Redesigning a minibinder against a Pseudomonas MarR family regulator

The target is a MarR family winged helix-turn-helix transcriptional regulator from Pseudomonas.

Target sequence: MLDLNQTASQREVMESFFFGYQAFTAKADDMLARRGLSRVHQRILFFIARDPGLSNKALLEVLNVSKQALNIPLRQLLEMQLVVVETDASDKRKRRLSLTRGGAALEQTLRREQMRLVQTALASVGPQAAEGWLAFNQALSGRYTVAKGRQDS

Starting binder, 70 residues: SEEEIKRRLRDALREYADEADDSDDDDQDDDSLLLISQAPHMDARELRRRFERIAEKYGSEEYLRFLRQV

Predicted starting complex, target first:
């Protein structure tokens, strides 16, 4: 039983987040680096894939970063033709973000590799642990349902 | 050459977009991102025309001077 009044237990919690996240991102980080990309690029690809047609402002809000911290990597993805900007069919003043075929393929490849690790880990600890993990992280972040991108993953 | 002119235009557009990030004008950001997205699919003449239209819309005189010389 974890006793969070003990320093050793507190450190165990902190280490579990650190090493768990390090394992979660390791393969994807390598794949991104080979393309001159980083984690922020993957996050952009992920949220556009989750909600095709979202605006730049909506993307800024969900990533919760500065305007420059979003726009620089977003422009790189546009220049690489992994993301495109389109006008809204119903309102031509509105701009919508979507993935190209290449961007969607990259997003899927990265996500599949990370899910392979997650599925193996969850299988070893069982379905109740999987549900507990989700509930804990939702409680920690306060995010139970993102906009129309409520987690189907 | 066409390739060199297009490269210079795209470099200038990237610089323009960086400067637009410092402004409070979301429309300028949106217009810049749209043109960056479309630039690979147009020739240098069309890219110059589109960039000039944006620079005129937002009063970007330094870029208007550049565009008329390249």
């Amino acid at each position: 039983m974890l006793d969070l009044n003990q320093t050793a237990s507190q450190r165990e919690v902190m280490e579990s987040f650190f090493f768990g996240y390090q394992a979660f991102t390791a393969k994807a980080d390598d794949m991104l680096a080979r393309r001159g990309l980083s984690r922020v690029h993957q996050r952009i690809l992920f949220f556009i894939a989750r909600d095709p047609g979202l605006s730049n402002k909506a993307l800024l809000e969900v990533l919760n970063v500065s305007k420059q911290a979003l726009n620089i990597p977003l422009r790189q993805l546009l220049e690489m033709q992994l993301v495109v900007v389109e006008t809204d069919a119903s309102d031509k003043r509105k701009r919508r973000l979507s993935l190209t075929r290449g961007g969607a393929a990259l997003e899927q490849t990265l996500r599949r590799e990370q899910m392979r690790l997650v599925q193996t880990a969850l299988a070893s600890v069982g379905p109740q642990a999987a549900e507990g993990w989700l509930a804990f992280n939702q409680a920690l972040s306060g995010r139970y349902t993102v906009a129309k991108g409520r987690q189907d993953s | 050459s066409e390739e060199e002119i297009k490269r210079r235009l795209r470099d200038a557009l990237r610089e323009y977009a960086d400067e637009a990030d410092d402004s409070d004008d979301d429309d300028q950001d949106d217009d810049s991102l749209l043109l960056i997205s479309q630039a690979p699919h147009m020739d240098a003449r069309e890219l110059r025309r589109r960039f000039e239209r944006i620079a005129e819309k937002y009063g970007s005189e330094e870029y208007l001077r550049f565009l008329r010389q390249v």

All structures and binding changes here were computed from predicted interfaces, and none was measured.

1. Modeling suggested that, upon editing S to W at position 37, the binder lost affinity. S37, in its second helix, had rested against target V85 and hydrogen-bonded to that residue's backbone. The mutant could not be placed reliably, but tryptophan was probably too large for so close an approach to the target strand.

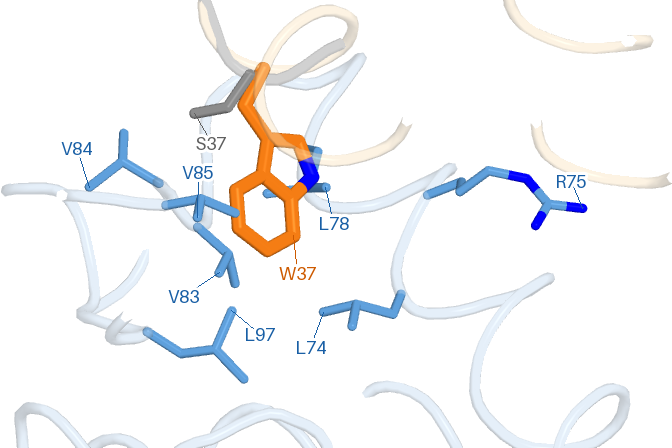
S to W at position 37, overlaid on the template pose near L78 and V85, with the old side chain gray, the new one orange and target residues blue. Each close-up shows one of several predicted models, with close polar atoms joined by dashes; the text goes by what most predictions agree on, which may be fewer bonds.

2. The pair R to Y at position 14 and S to W at position 37 was evaluated for binding, and the prediction was unfavorable. Tyrosine could not replace the salt bridge from R14, in the first helix, to target E79. No convincing pose emerged, and since W37 had been detrimental alone, the cost of Y14 remained unknown.

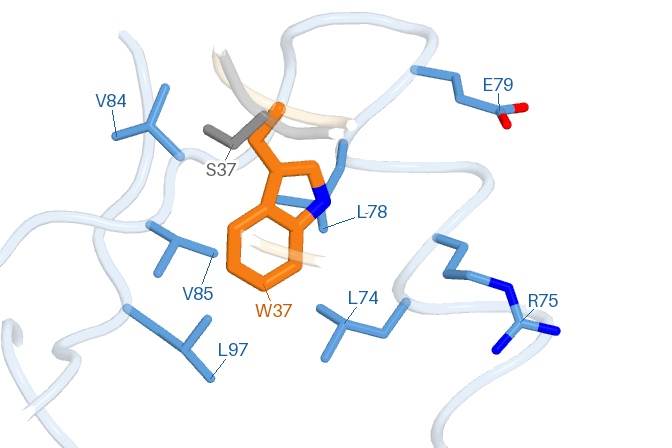
S to W at position 37, overlaid on the template pose near target L78, V84 and V85.

3. R to W at position 14 with D to E at position 21 was classed as affinity-reducing in the model. This removed the bridge to target E79 and lengthened D21, which had hydrogen-bonded to target N71 and paired with R75. Either edit could have disturbed the first helix's attachment, and the pose was too uncertain to tell.

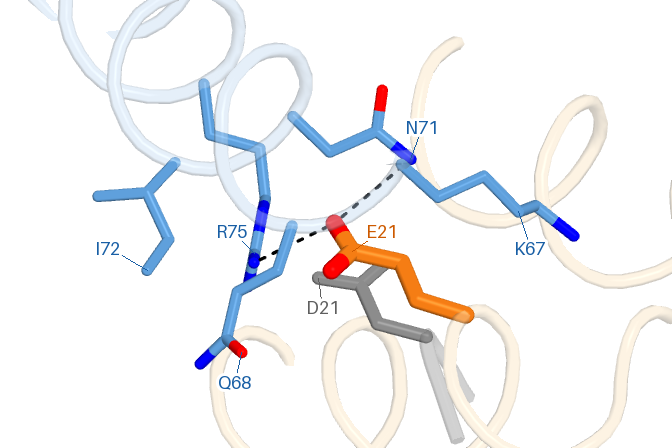
D to E at position 21, with target K67, Q68, N71 and R75.

4. What I to E at position 36 and H to Q at position 41 did, in the prediction, was reduce binding. I36 had lain against target R75 and L78, while loop residue H41 only grazed Q81. No dependable pose was found, though a carboxylate beside the leucine seemed the likelier problem.

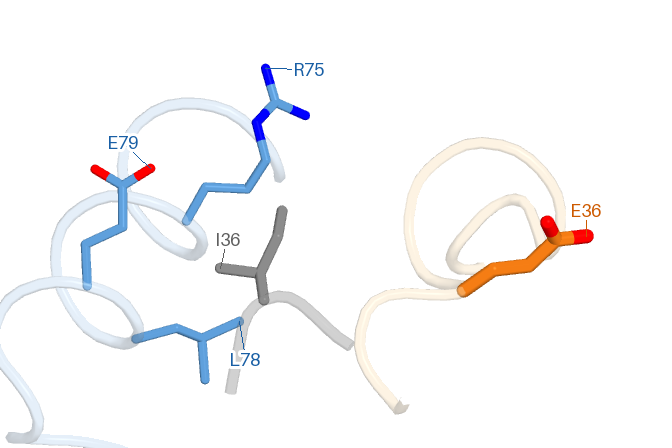
I to E at position 36, overlaid on the template pose beside target R75, L78 and E79.

5. With R to M at position 10 and D to N at position 25, the modeled complex was likely tighter than the template's. R10 had only brushed target E79, and M10 made no persistent contact here, while loop residue N25 came just within reach of target K67. Binder R14 and I36 settled against E79, although D21 lost its bonds to target N71 and R75. The benefit may have been indirect. This mutant became the template.

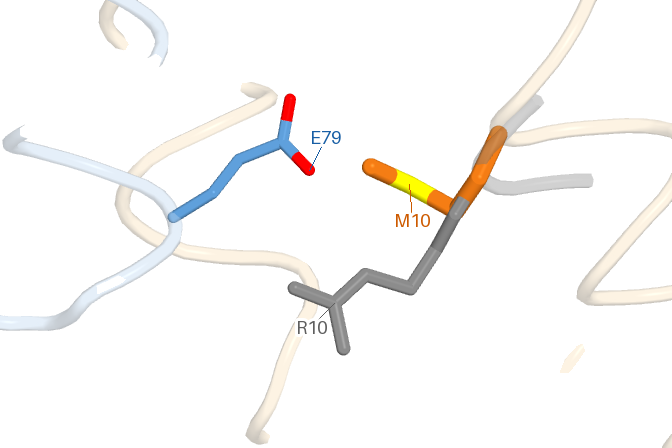
R to M at position 10, with target E79.

6. Following L to E at position 34 and R to D at position 68, the complex was predicted to be less stable, and both were discarded. E34 kept the leucine's contacts with target V85 and R95, adding a hydrogen bond to T87 and a salt bridge to R95. Position 68, in the binder's fourth helix, engaged the target in neither form. The contacts did not explain the loss; the charge reversal may have affected the binder itself.

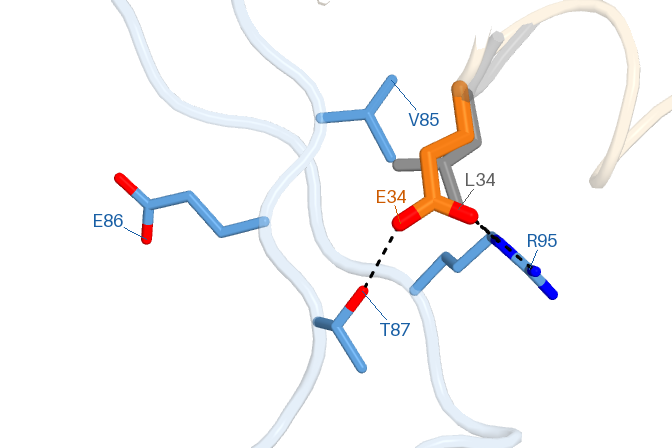
L to E at position 34, with target V85, T87 and R95.

7. Modeling suggested that, with D to Y at position 26, L to V at position 33 and I to M at position 36, the binder lost a great deal of affinity. D26 had paired with target K67, and L33 and I36 had supplied nonpolar packing around target R75. Losing a charge while reshaping that patch plausibly undid the second helix's fit, but without a credible pose no single edit could be blamed.

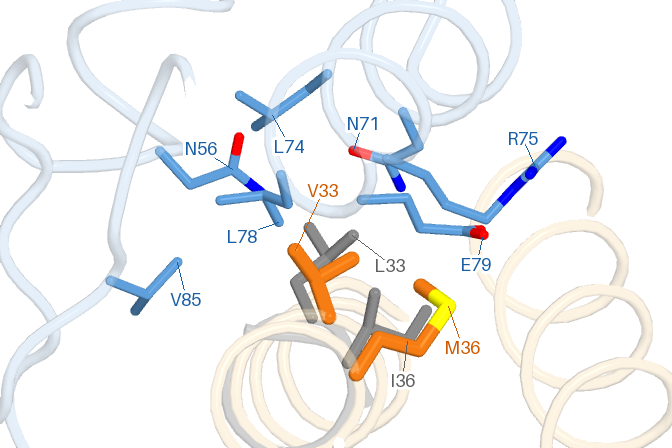
L to V at position 33 and I to M at position 36, overlaid on the template pose near target L74, R75 and L78.

8. D to E at position 18 was evaluated alone, and the computed verdict on binding was favorable. D18, in the first helix, had touched target I72 and formed a salt bridge with R75, which E18 only skimmed. Binder D21, however, recovered its bonds to target N71 and R75 and leaned against Q68. The longer side chain may have left R75 free for a better-placed partner. E18 was carried forward.

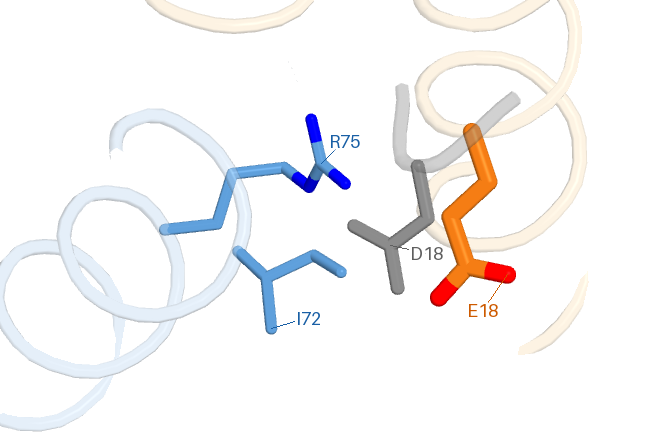
D to E at position 18, with target I72 and R75.

9. S to T at position 23 with Q to K at position 38 came out as affinity-reducing in the prediction, so the template stayed. Neither original residue had a lasting contact. T23, in a loop, just reached target K67, and K38, in the second helix, just reached V85. Such marginal contacts offered no explanation.

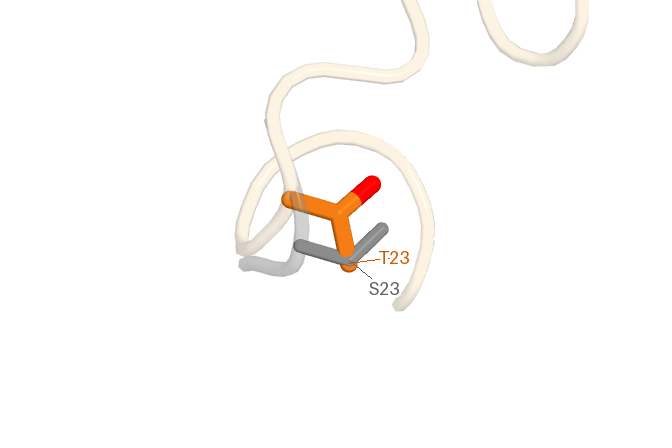
S to T at position 23, with no target residue close enough to draw.

10. What S to T at position 23, L to E at position 34 and F to M at position 51 did together was boost predicted binding. T23 gained a backbone hydrogen bond to target K67, and E34 again bonded to T87 and R95 while staying against V85. Position 51, in the third helix, remained outside the interface. Binder D26 lost its bridge to target K67, and S37 its contact with L78. Glutamate suited the basic R95, but E34 and T23 had each appeared in poorer mutants, so credit belonged to the combination, which became the template.

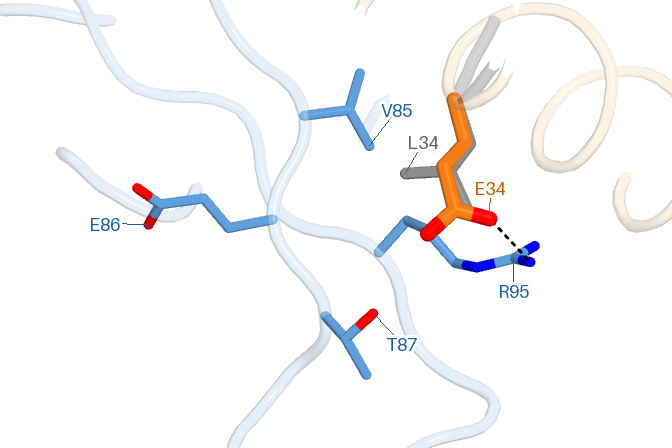
L to E at position 34, with target V85, T87 and R95.

11. The complex bearing S to Y at position 32, Q to K at position 38, P to A at position 40 and R to G at position 50 was predicted to be tighter than the template's. Of these, only loop position 40 steadily met the target, with alanine against Q81 as proline had been. Binder D21 gained packing with target N71, and E34 lost its hydrogen bond to T87. These shifts did not clearly account for the gain. All four edits were kept.

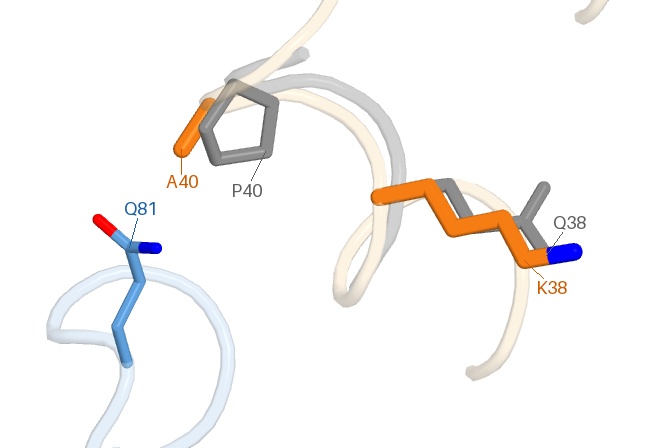
P to A at position 40 and Q to K at position 38, with target Q81.

12. Following M to E at position 10, the modeled complex was less stable. In this template M10 lay against target E79. Glutamate lost that contact, and binder A40 came away from target Q81. Repulsion between the carboxylates was a reasonable inference, and methionine stayed.

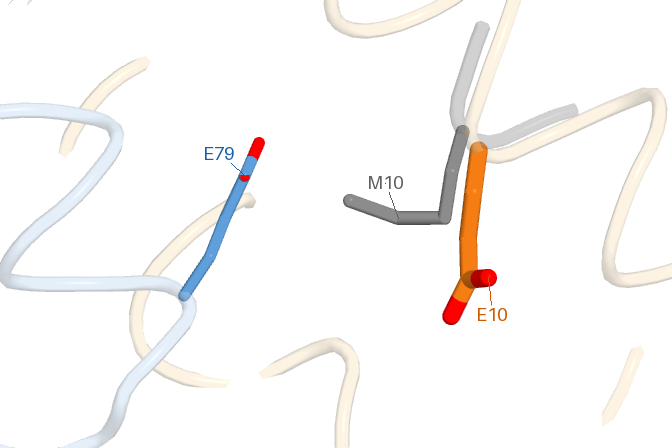
M to E at position 10, with target E79.

13. Modeling suggested that, upon editing A to G at position 12 and D to T at position 43, the binder roughly retained its affinity. Neither site, in the first helix and a loop respectively, held the target before or after. The template was unchanged.

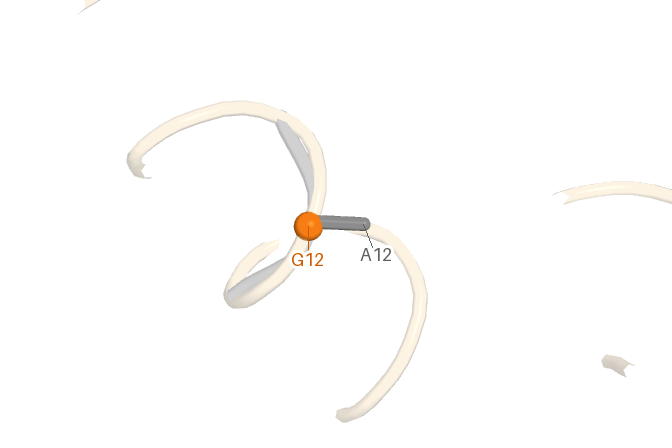
A to G at position 12, with no target residue close enough to draw.

14. A to R at position 17 was assessed for binding, and the prediction was strongly unfavorable. A17 had sat on the first helix directly against target R75. The mutant had no trustworthy pose; arginine presumably brought both excess bulk and like charge to that spot.

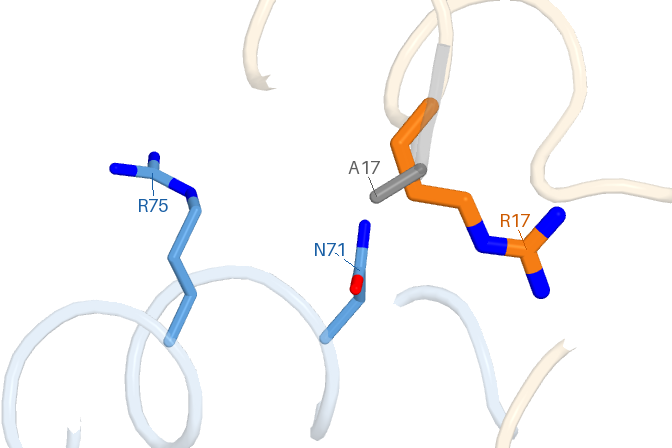
A to R at position 17, with target N71 and R75.

15. T to E at position 23 with A to N at position 40 was predicted to be about affinity-neutral. E23 preserved the hydrogen bond to target K67, as a backbone interaction would allow. N40 stayed against target Q81 and added a hydrogen bond to the E79 backbone, without evident net benefit. Neither edit was adopted.

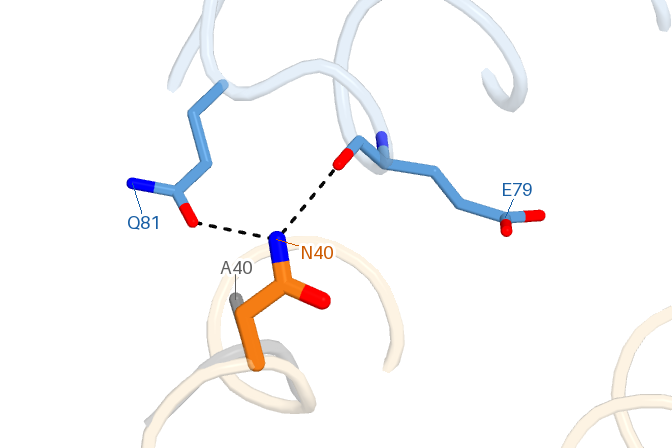
A to N at position 40, with target E79 and Q81.

16. What M to K at position 10, A to Y at position 17, L to I at position 33 and S to M at position 37 did, by prediction, was sharply reduce binding. The original residues had met target E79, R75, the N56/L74/L78 patch and V85, respectively. The mutant could not be positioned with confidence. Enlarging 17 and 37 echoed earlier losses, although the four effects were inseparable.

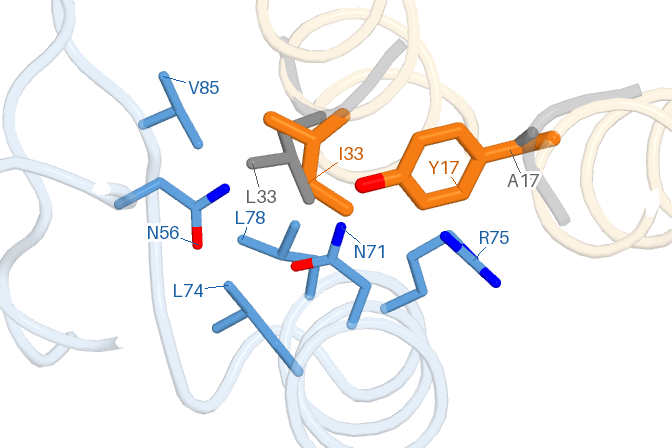
L to I at position 33 and A to Y at position 17, overlaid on the template pose near target L74, R75 and L78.

Mutant 11, which also carried the edits of mutants 5, 8 and 10, was the best overall. Its predicted binding was far better than the start's, and its interface was modeled with confidence.

Final binder: SEEEIKRRLMDALREYAEEADDTDNDDQDDDYLELISKAAHMDARELRRGMERIAEKYGSEEYLRFLRQV

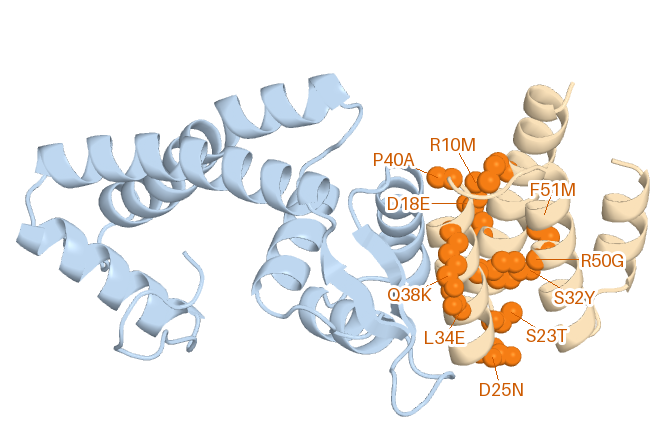
The final complex, with the target pale blue, the binder pale orange and side chains that differ from the start as orange spheres.

The predictions favored a binder that met this target's basic residues with carboxylates: D21 at target R75, D26 at K57, D29 at K67, and D31 and E34 at R95. Binder D21 also hydrogen-bonded to target N71, and position 18 did better as glutamate than as aspartate. Target E79 was served by binder R14 and the uncharged M10. Nonpolar L33 covered target L74 and L78, with I36 against R75, while small side chains fitted the close approaches of A17 to target R75 and S37 to V85. Binder loop positions 23 and 40, facing target K67 and Q81, appeared more permissive.

The predictions argued against arginine at binder position 17, tryptophan at 37 and glutamate at 10, each of which did worse alone. Replacing R14, L33 or I36 also looked risky, though these were only ever changed alongside other edits.